Side-chain choices in a nanobody against an HTH domain-containing protein

The starting design is a nanobody modelled against a mostly helical site on an HTH domain-containing protein from the Terrabacteria group. All structures and outcomes here are computational, with each verdict coming from a predicted interface and none from an assay.

Target sequence: MRGDRLLSILLQLQAGGRLTAPKLADRLEVSERTIHRDVEALSGAGVPVCAERGRGGRIALLDDVLFLYDRC

Starting nanobody sequence: QVQLQESGGGLVQPGGSLRLSCAASGRTSSRDFWSWFRQAPGKEREFVAVANWRIRITFYADSVQGRFTVSRDDAKNTVYLQMNSLKPEDTAVYYCAITPPEALSLESAYWGQGTQVTVSS

Backbone model:
Amino acid sequence: MRGDRLLSILLQLQAGGRLTAPKLADRLEVSERTIHRDVEALSGAGVPVCAERGRGGRIALLDDVLFLYDRC
Amino acid sequence: QVQLQESGGGLVQPGGSLRLSCAASGRTSSRDFWSWFRQAPGKEREFVAVANWRIRITFYADSVQGRFTVSRDDAKNTVYLQMNSLKPEDTAVYYCAITPPEALSLESAYWGQGTQVTVSS
């Protein structure tokens, strides 16, 4: 299940752009804590995902060299 | 629309290697996610690997990390799964899938018919 969920997060971010943990949690029917753990796992695996700090922070994929300077 | 054909499966002894190929025909995009899944008899289909070449990511299931590598031949519109240090538990039908950029889930993915990999002593 974990790999399927990680891929689903990536699909959501690619299609929907910047999303919050609550929105991802709702769409994937998991807790926000699970989403945060999954995003950390993606980041630790080298996936170019970033998250704004604090509650309600948006999560995004960095999908191009021009966004290397984007702080999320 | 895209059609996928996996190949390269077979019988191999433990510790051996195989390279699977997934050739796509039809339209593909640099934004597609290319993934590998596998399904052993009586088990649910499980994630193996995913790659997206635009954002330069690959990641793998924990069970195959360090042993399997995904690569692409841009000229042939083909993705490969190099499988090293194979174990009996890697025995399964391996499926390639392409998920287009507008898809929100794997339900919108294009799947191949699968190729059998059997690891047996």
């Amino acid at each position: 299940m974990r790999g399927d969920r990680l891929l689903s997060i990536l699909l959501q971010l690619q299609a929907g752009g910047r999303l919050t943990a609550p929105k991802l949690a709702d769409r994937l029917e998991v807790s926000e804590r699970t989403i945060h753990r999954d995003v950390e796992a993606l980041s630790g695996a080298g996936v170019p995902v970033c998250a704004e700090r604090g509650r309600g922070g948006r999560i995004a994929l960095l999908d191009d060299v021009l966004f290397l300077y984007d702080r999320c | 629309q895209v059609q996928l054909q996996e190949s390269g499966g077979g019988l191999v002894q433990p510790g051996g290697s195989l390279r699977l190929s997934c050739a796509a025909s039809g339209r593909t995009s640099s934004r597609d996610f290319w993934s590998w899944f596998r399904q052993a008899p009586g088990k649910e289909r499980e994630f193996v690997a995913v790659a997206n070449w635009r954002i330069r990511i690959t990641f793998y299931a924990d069970s195959v990390q360090g042993r399997f590598t995904v690569s692409r031949d841009d000229a042939k519109n083909t993705v490969y799964l190099q499988m090293n240090s194979l174990k009996p538990e890697d025995t399964a039908v391996y499926y390639c899938a392409i998920t287009p950029p507008e898809a929100l889930s794997l339900e919108s993915a294009y799947w191949g018919q699968g190729t059998q990999v059997t690891v047996s002593s």

Numbering runs sequentially along each chain, without an antibody scheme, and residues belong to the nanobody unless marked as the target's. In CDR1, Phe33 lies against target Leu7, Leu10, Leu11 and Gln14. In CDR2, Ile55, Ile57 and Phe59 cover target Leu6, Leu10, Val47, Pro48 and Leu61. In CDR3, Thr99 meets target Leu11 and Leu106 meets target Leu7, while framework Phe47 rests on target Gly3. The backbones of Arg31 and Leu104 hydrogen-bond to target Gln14 and Gln12 respectively, and Arg54 forms a salt bridge with target Asp64. This design is the current lead until another betters it.

Problem. Can I order R31M with R54N without worrying about losing binding?

Solution. Yes, predicted binding holds steady. Met31 keeps the hydrogen bond to target Gln14, which uses the backbone and so need not depend on the side chain. Asn54 gives up the salt bridge to target Asp64, but neighbouring Arg56 takes it over, perhaps cushioning the loss. The current lead stays.

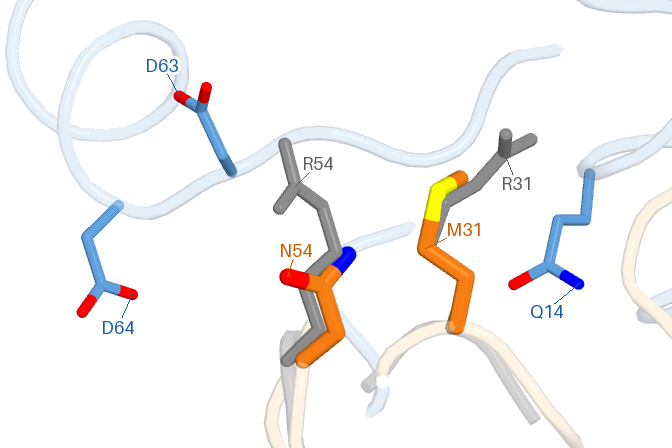
R31M and R54N near target Gln14, Asp63 and Asp64, with old side chains gray, new ones orange and target residues blue. The close-ups each come from a single predicted structure, whose polar contacts are dashed; the discussion ignores those that don't recur across predictions.

Problem. Is the L106G variant worse at binding the target than the current lead?

Solution. Yes, it is predicted to be worse. Leu106 covers target Leu7, whereas the glycine design cannot be placed on the target with confidence, so its contacts are unknown. Losing a hydrophobic side chain and loosening CDR3 are both plausible causes. Leucine stays.

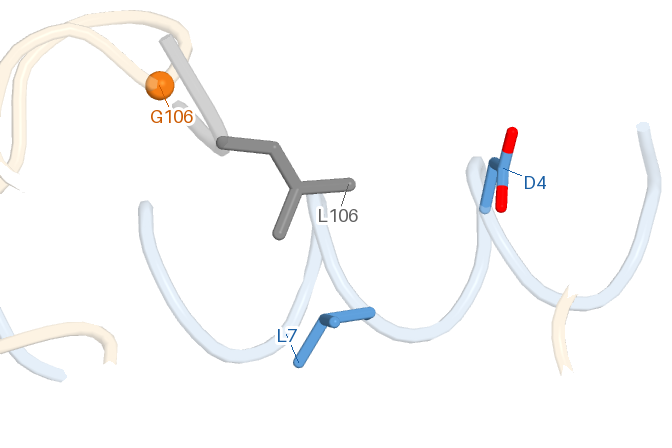
L106G, laid onto the earlier design's pose, with target Asp4 and Leu7.

Problem. Does A103I with L106F represent an improvement in binding?

Solution. No, modelled binding is neither better nor worse. Phe106 keeps the contact with target Leu7 and extends to target Asp4, while Ile103, like the alanine, only grazes target Leu11. There seems to be room for larger hydrophobic groups in this part of CDR3, but no reward. Neither swap is kept.

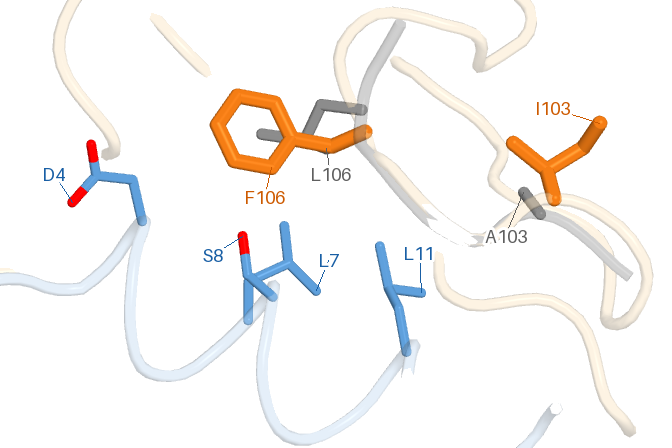
L106F and A103I with target Asp4, Leu7, Ser8 and Leu11.

Problem. Would I55R with L106I be a step backward for this binder?

Solution. No, it is a predicted step forward. Ile55 lies against target Pro48 and Leu61; Arg55 keeps the Leu61 contact and adds a hydrogen bond to target Gln14. Arginine suits such a mixed surface, with a hydrocarbon stem and a polar tip. Ile106 touches target Leu7 more lightly than leucine does. The new bond is an attractive explanation, but this design cannot separate the swaps. Both enter the current lead.

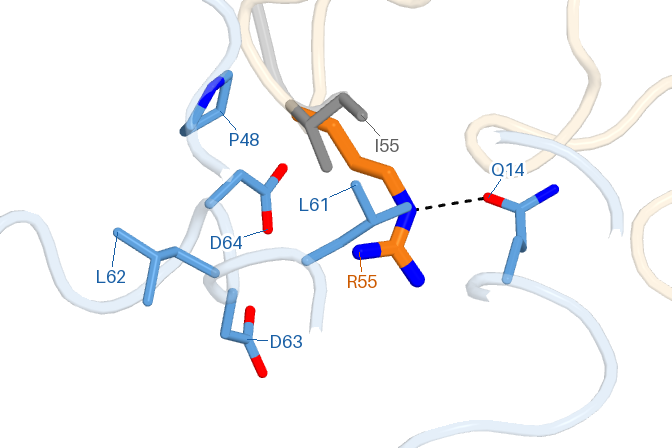
I55R with target Gln14, Pro48, Leu61 and Asp63.

Problem. If we make T99L, do we lose affinity?

Solution. No, computed affinity is kept. Thr99 in CDR3 meets target Leu11, and leucine reaches target Leu7 as well. Leucine against leucine is a natural match, yet the wider contact brings no clear gain, so threonine remains.

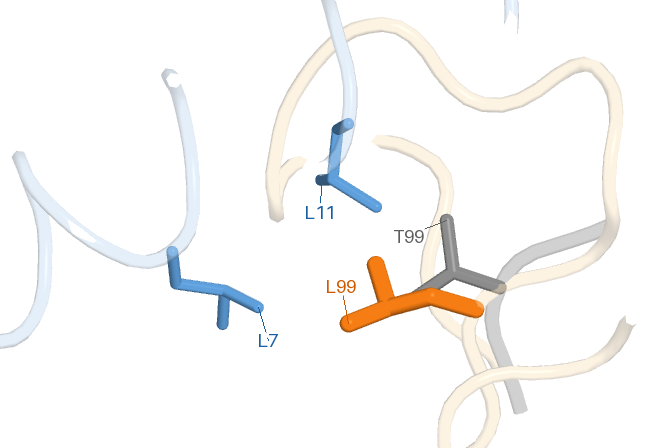
T99L with target Leu7 and Leu11.

Problem. Is S105L an upgrade over the current lead?

Solution. No, it is a predicted downgrade. Serine and leucine both just brush target Leu11, so the contacts do not explain the drop. A small polar residue may better suit the shape or solvent exposure of this CDR3 position. Serine stays.

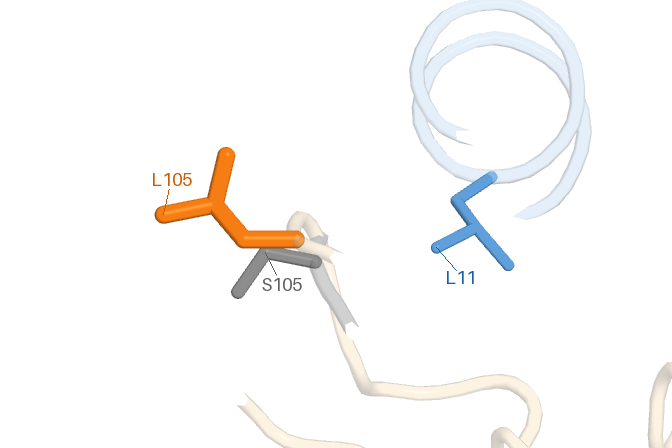
S105L with target Leu11.

Problem. Can I order F59W with T99P without fear of weaker binding?

Solution. Yes, binding is expected to hold. Trp59 retains the phenylalanine's contact with target Leu6 and adds target Ala45, while Pro99 still meets target Leu11. Elsewhere, Arg31 and Arg54 form salt bridges with target Asp63, but Arg31 loses its bond to target Gln14 and Ile57 leaves target Leu61. These changes may offset one another. The current lead stands.

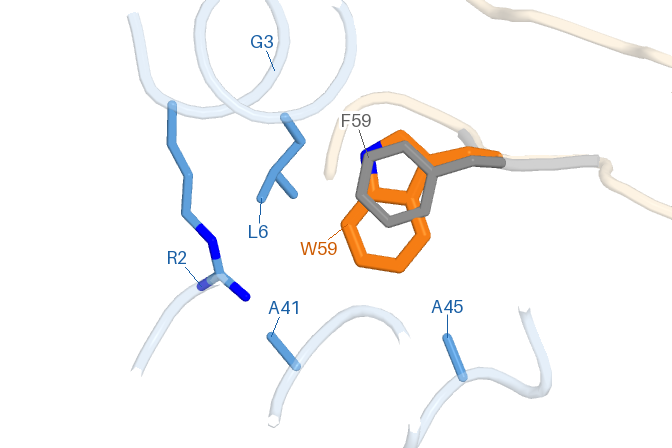
F59W with target Gly3, Leu6 and Ala45.

Problem. Does F33T with R55F bind worse than the current lead?

Solution. No, it is predicted to be equivalent. Thr33 keeps target Leu11 but lets go of target Leu10 and Gln14. Phe55 cannot make the arginine's hydrogen bond, yet still lies against target Gln14 and Leu61 and adds target Leu62. Asn52 now bonds to target Gln14 while Arg31 stops doing so. Keeping that glutamine engaged by other means may explain the tie. Neither swap is carried forward.

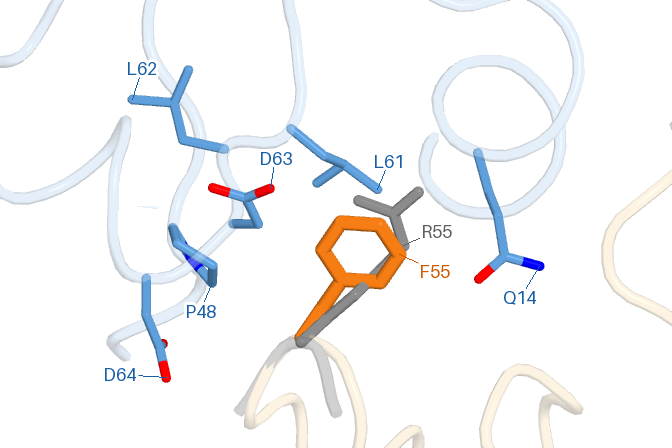
R55F with target Gln14, Leu61 and Leu62.

Problem. Does T58E with T99N improve binding?

Solution. No, the prediction is about the same. Thr58 in CDR2 only skims target Val47, and glutamate finds no lasting partner, so its charge probably faces solvent. Asn99 meets target Leu11 as threonine does, suggesting that this contact does not demand a hydrophobic residue. Both threonines remain.

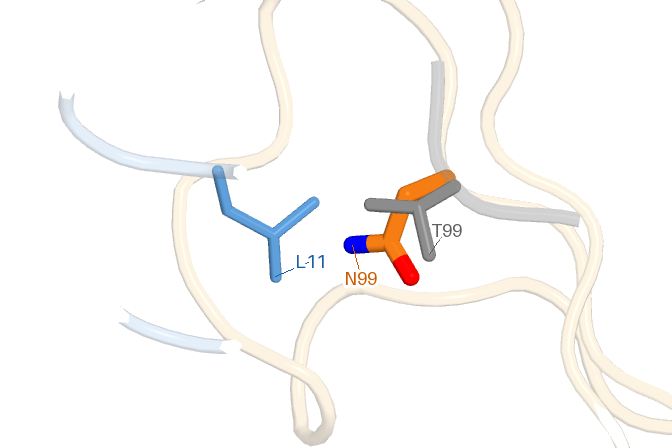
T99N with target Leu11.

Problem. Would R56K with F59M be a step backward?

Solution. No, the prediction is more like standing still. Arg56 has only glancing contact with target Gly46, Pro48 and Asp64, and lysine keeps the charge without settling on any of them. Flexible Met59 holds target Leu6 and also reaches target Leu42, but the pair yields no clear benefit and is set aside.

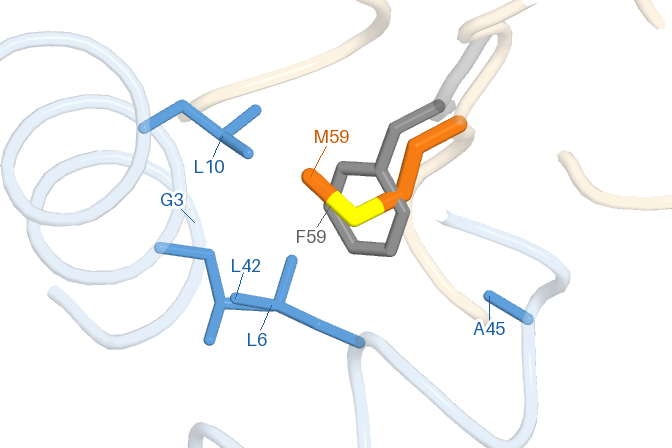
F59M with target Leu6, Leu10, Leu42 and Ala45.

Problem. If we make F59L, do we lose affinity?

Solution. No, predicted affinity rises. Where phenylalanine contacts target Leu6, leucine contacts both Leu6 and Leu42. A compact, branched side chain may fit between these helical leucines better than a flat ring. Methionine reaches the same residues without a gain, so contacts alone do not explain it; shape, or methionine's accompanying swap, may matter. Leu59 joins the current lead.

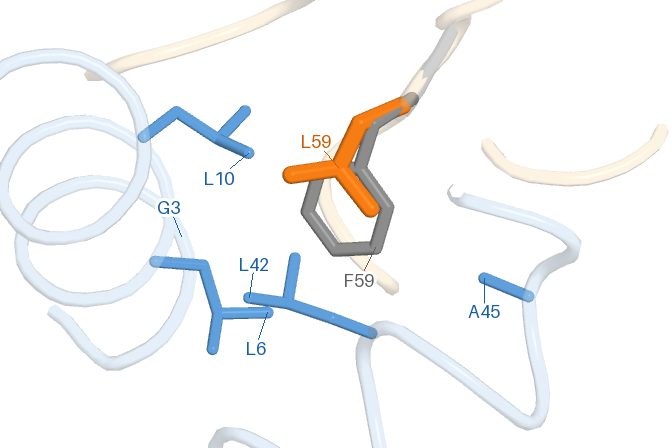
F59L with target Leu6, Leu10, Leu42 and Ala45.

Problem. Is R55I an upgrade over the current lead?

Solution. No, it is a large predicted downgrade. Arg55 here hydrogen-bonds to target Gln14, lies along target Leu61 and forms a salt bridge with target Asp63. Isoleucine merely brushes target Pro48, Leu61 and Leu62, and the loss spreads: Ile57 leaves target Leu61 and Leu59 leaves target Leu6. This lone reversal shows that position 55 matters. Since phenylalanine is tolerated alongside F33T, reaching target Gln14 may count for more than charge itself. Arginine stays.

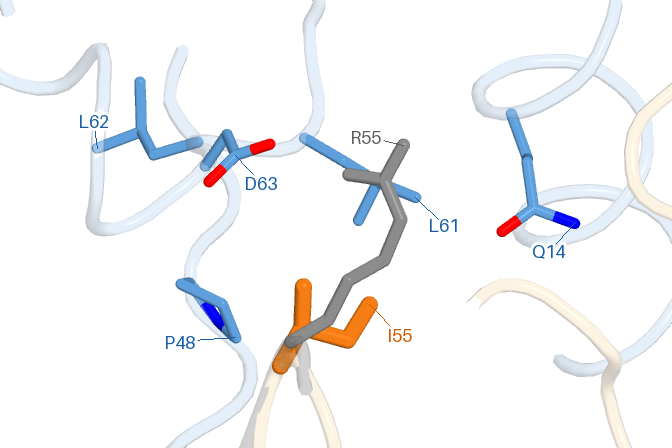
R55I with target Gln14, Pro48, Leu61 and Asp63.

Problem. Can I order R56M with I57R and count on keeping binding?

Solution. No, predicted binding drops sharply. Ile57 nestles among target Leu10, Val47, Pro48 and Leu61, whereas Arg57 only grazes target Ala45 and Gly46. Met56 moves in against target Leu10 and Val47, and framework Asp62 loses its salt bridge with target Arg2. A charge probably sits poorly in this hydrophobic patch and displaces the loop, although neither swap is tested alone. Both are dropped.

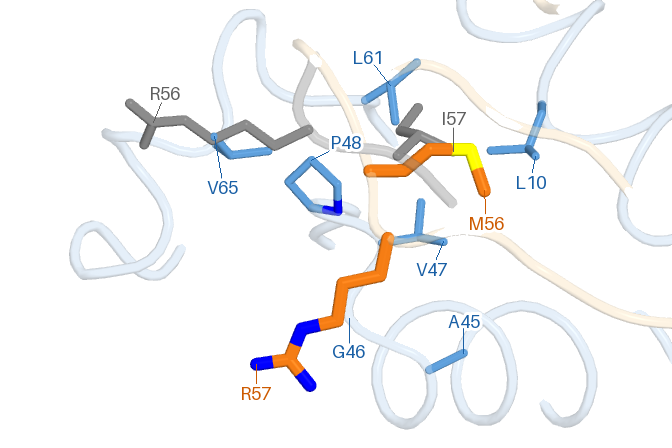
I57R and R56M with target Leu10, Ala45, Val47, Pro48 and Leu61.

Problem. Is the A103P variant a worse binder than the current lead?

Solution. Yes, it is predicted to be far worse. Ala103 lightly touches target Leu11 and Ala15, and proline loses even that. More tellingly, the Leu104 backbone bond to target Gln12 disappears, as do the backbone bond and packing between Phe47 and target Asp4. Because isoleucine is tolerated here alongside L106F, proline's constrained backbone is a likelier cause than bulk. Alanine stays.

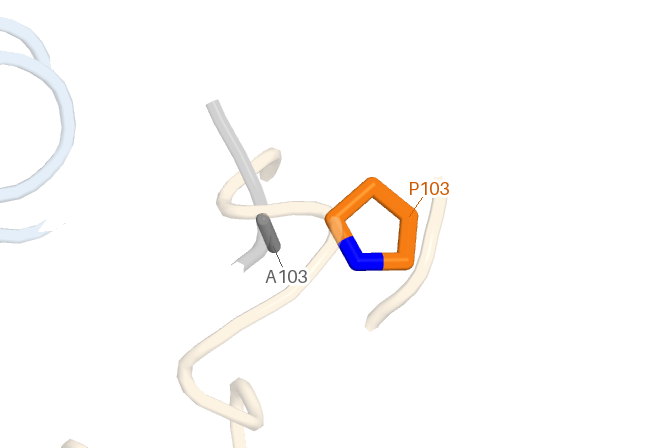
A103P, with no target residue close enough to be drawn.

Problem. Does R31K with T58M represent an improvement?

Solution. No, computed binding is about level. Lys31 preserves the backbone bond to target Gln14, as methionine does at this position. Met58, like the threonine, only skims target Ala45. Neither side chain appears to do much at the interface, and the current lead is unchanged.

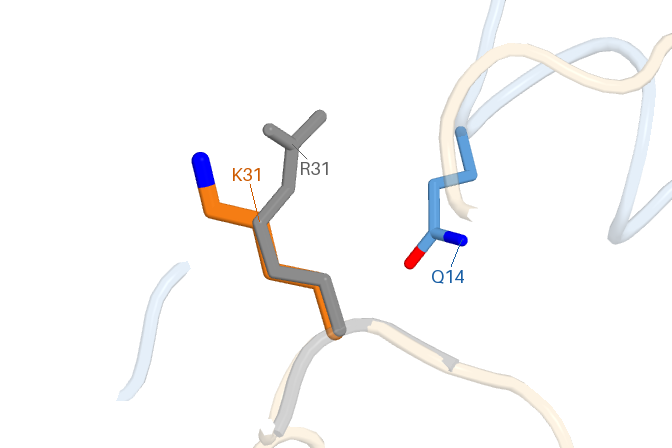
R31K with target Gln14.

Problem. Would N52Q set this binder back?

Solution. No, the prediction moves forward. Asn52 in CDR2 makes only slight contact with target Gln14, while glutamine hydrogen-bonds to it. The extra methylene probably brings the amides together more easily. Nearby, Arg55 gains contact with target Pro48 and a bond to the backbone of target Leu62, and Arg31 pairs with target Asp63, though Ile57 leaves target Leu61. Gln52 enters the current lead.

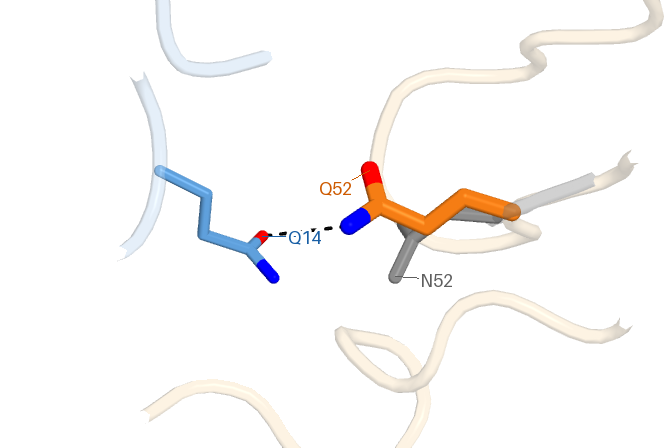
N52Q with target Gln14.

Problem. If we make L104T, does affinity fall?

Solution. No, modelled affinity is kept. Threonine gives up the leucine's packing against target Gln12 and Ala15 but preserves the backbone bond to Gln12. The main chain therefore seems to matter more than the side chain here. With no gain, leucine remains.

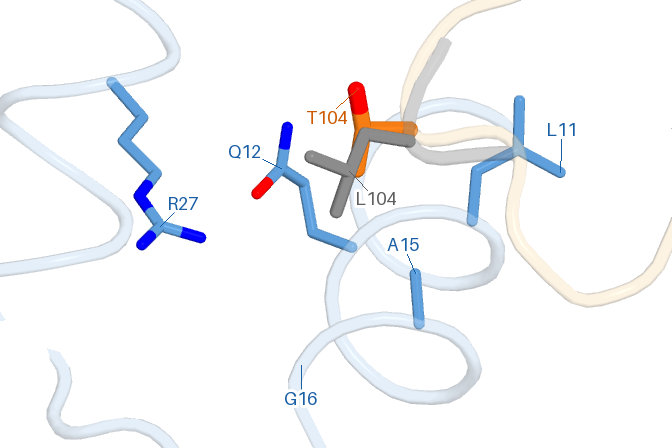
L104T with target Leu11, Gln12 and Ala15.

Problem. Is R54L an upgrade over the current lead?

Solution. No, it is a predicted sideways move. Arg54 now only brushes target Asp64 and Val65, and leucine only brushes target Asp63. As with asparagine earlier, removing this charge costs little, consistent with a position at the rim of the interface. The swap is not kept.

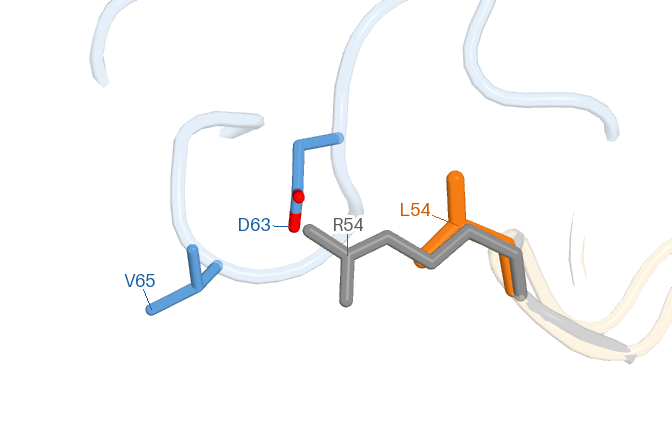
R54L with target Asp63 and Val65.

The best design overall carries N52Q, I55R, F59L and L106I. It is predicted to bind far better than the starting design, with a confidently modelled interface.

Final nanobody sequence: QVQLQESGGGLVQPGGSLRLSCAASGRTSSRDFWSWFRQAPGKEREFVAVAQWRRRITLYADSVQGRFTVSRDDAKNTVYLQMNSLKPEDTAVYYCAITPPEALSIESAYWGQGTQVTVSS

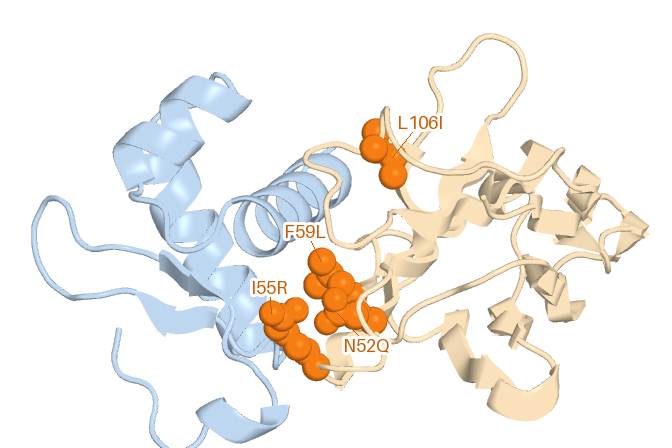
The whole final complex, with the target pale blue, the nanobody pale orange and side chains that differ from the start as orange spheres.

The predictions favor hydrophobic cover for the target's leucine-rich face. Leu59 fits against target Leu6 and Leu42, and Ile57 against target Leu10, Val47 and Pro48. Phe33 and Thr99 meet target Leu11, while Phe37, Phe47 and Val50 surround target Leu7. Position 106 accepts the sizeable hydrophobic residues tried.

Beside that face, they favor long side chains that reach target Gln14: glutamine at 52 and arginine at 55, which also engages target Leu61, Leu62 and Asp63. Backbone bonds from Arg31, Phe47 and Leu104, and the salt bridge from Asp62 to target Arg2, complete the interface. Positions 31, 54, 58, 99 and 104 tolerate varied side chains.

The predictions argue against isoleucine at 55, proline at 103, leucine at 105, glycine at 106, and arginine at 57 paired with methionine at 56. Added bulk or extra contacts alone are not enough to improve predicted binding.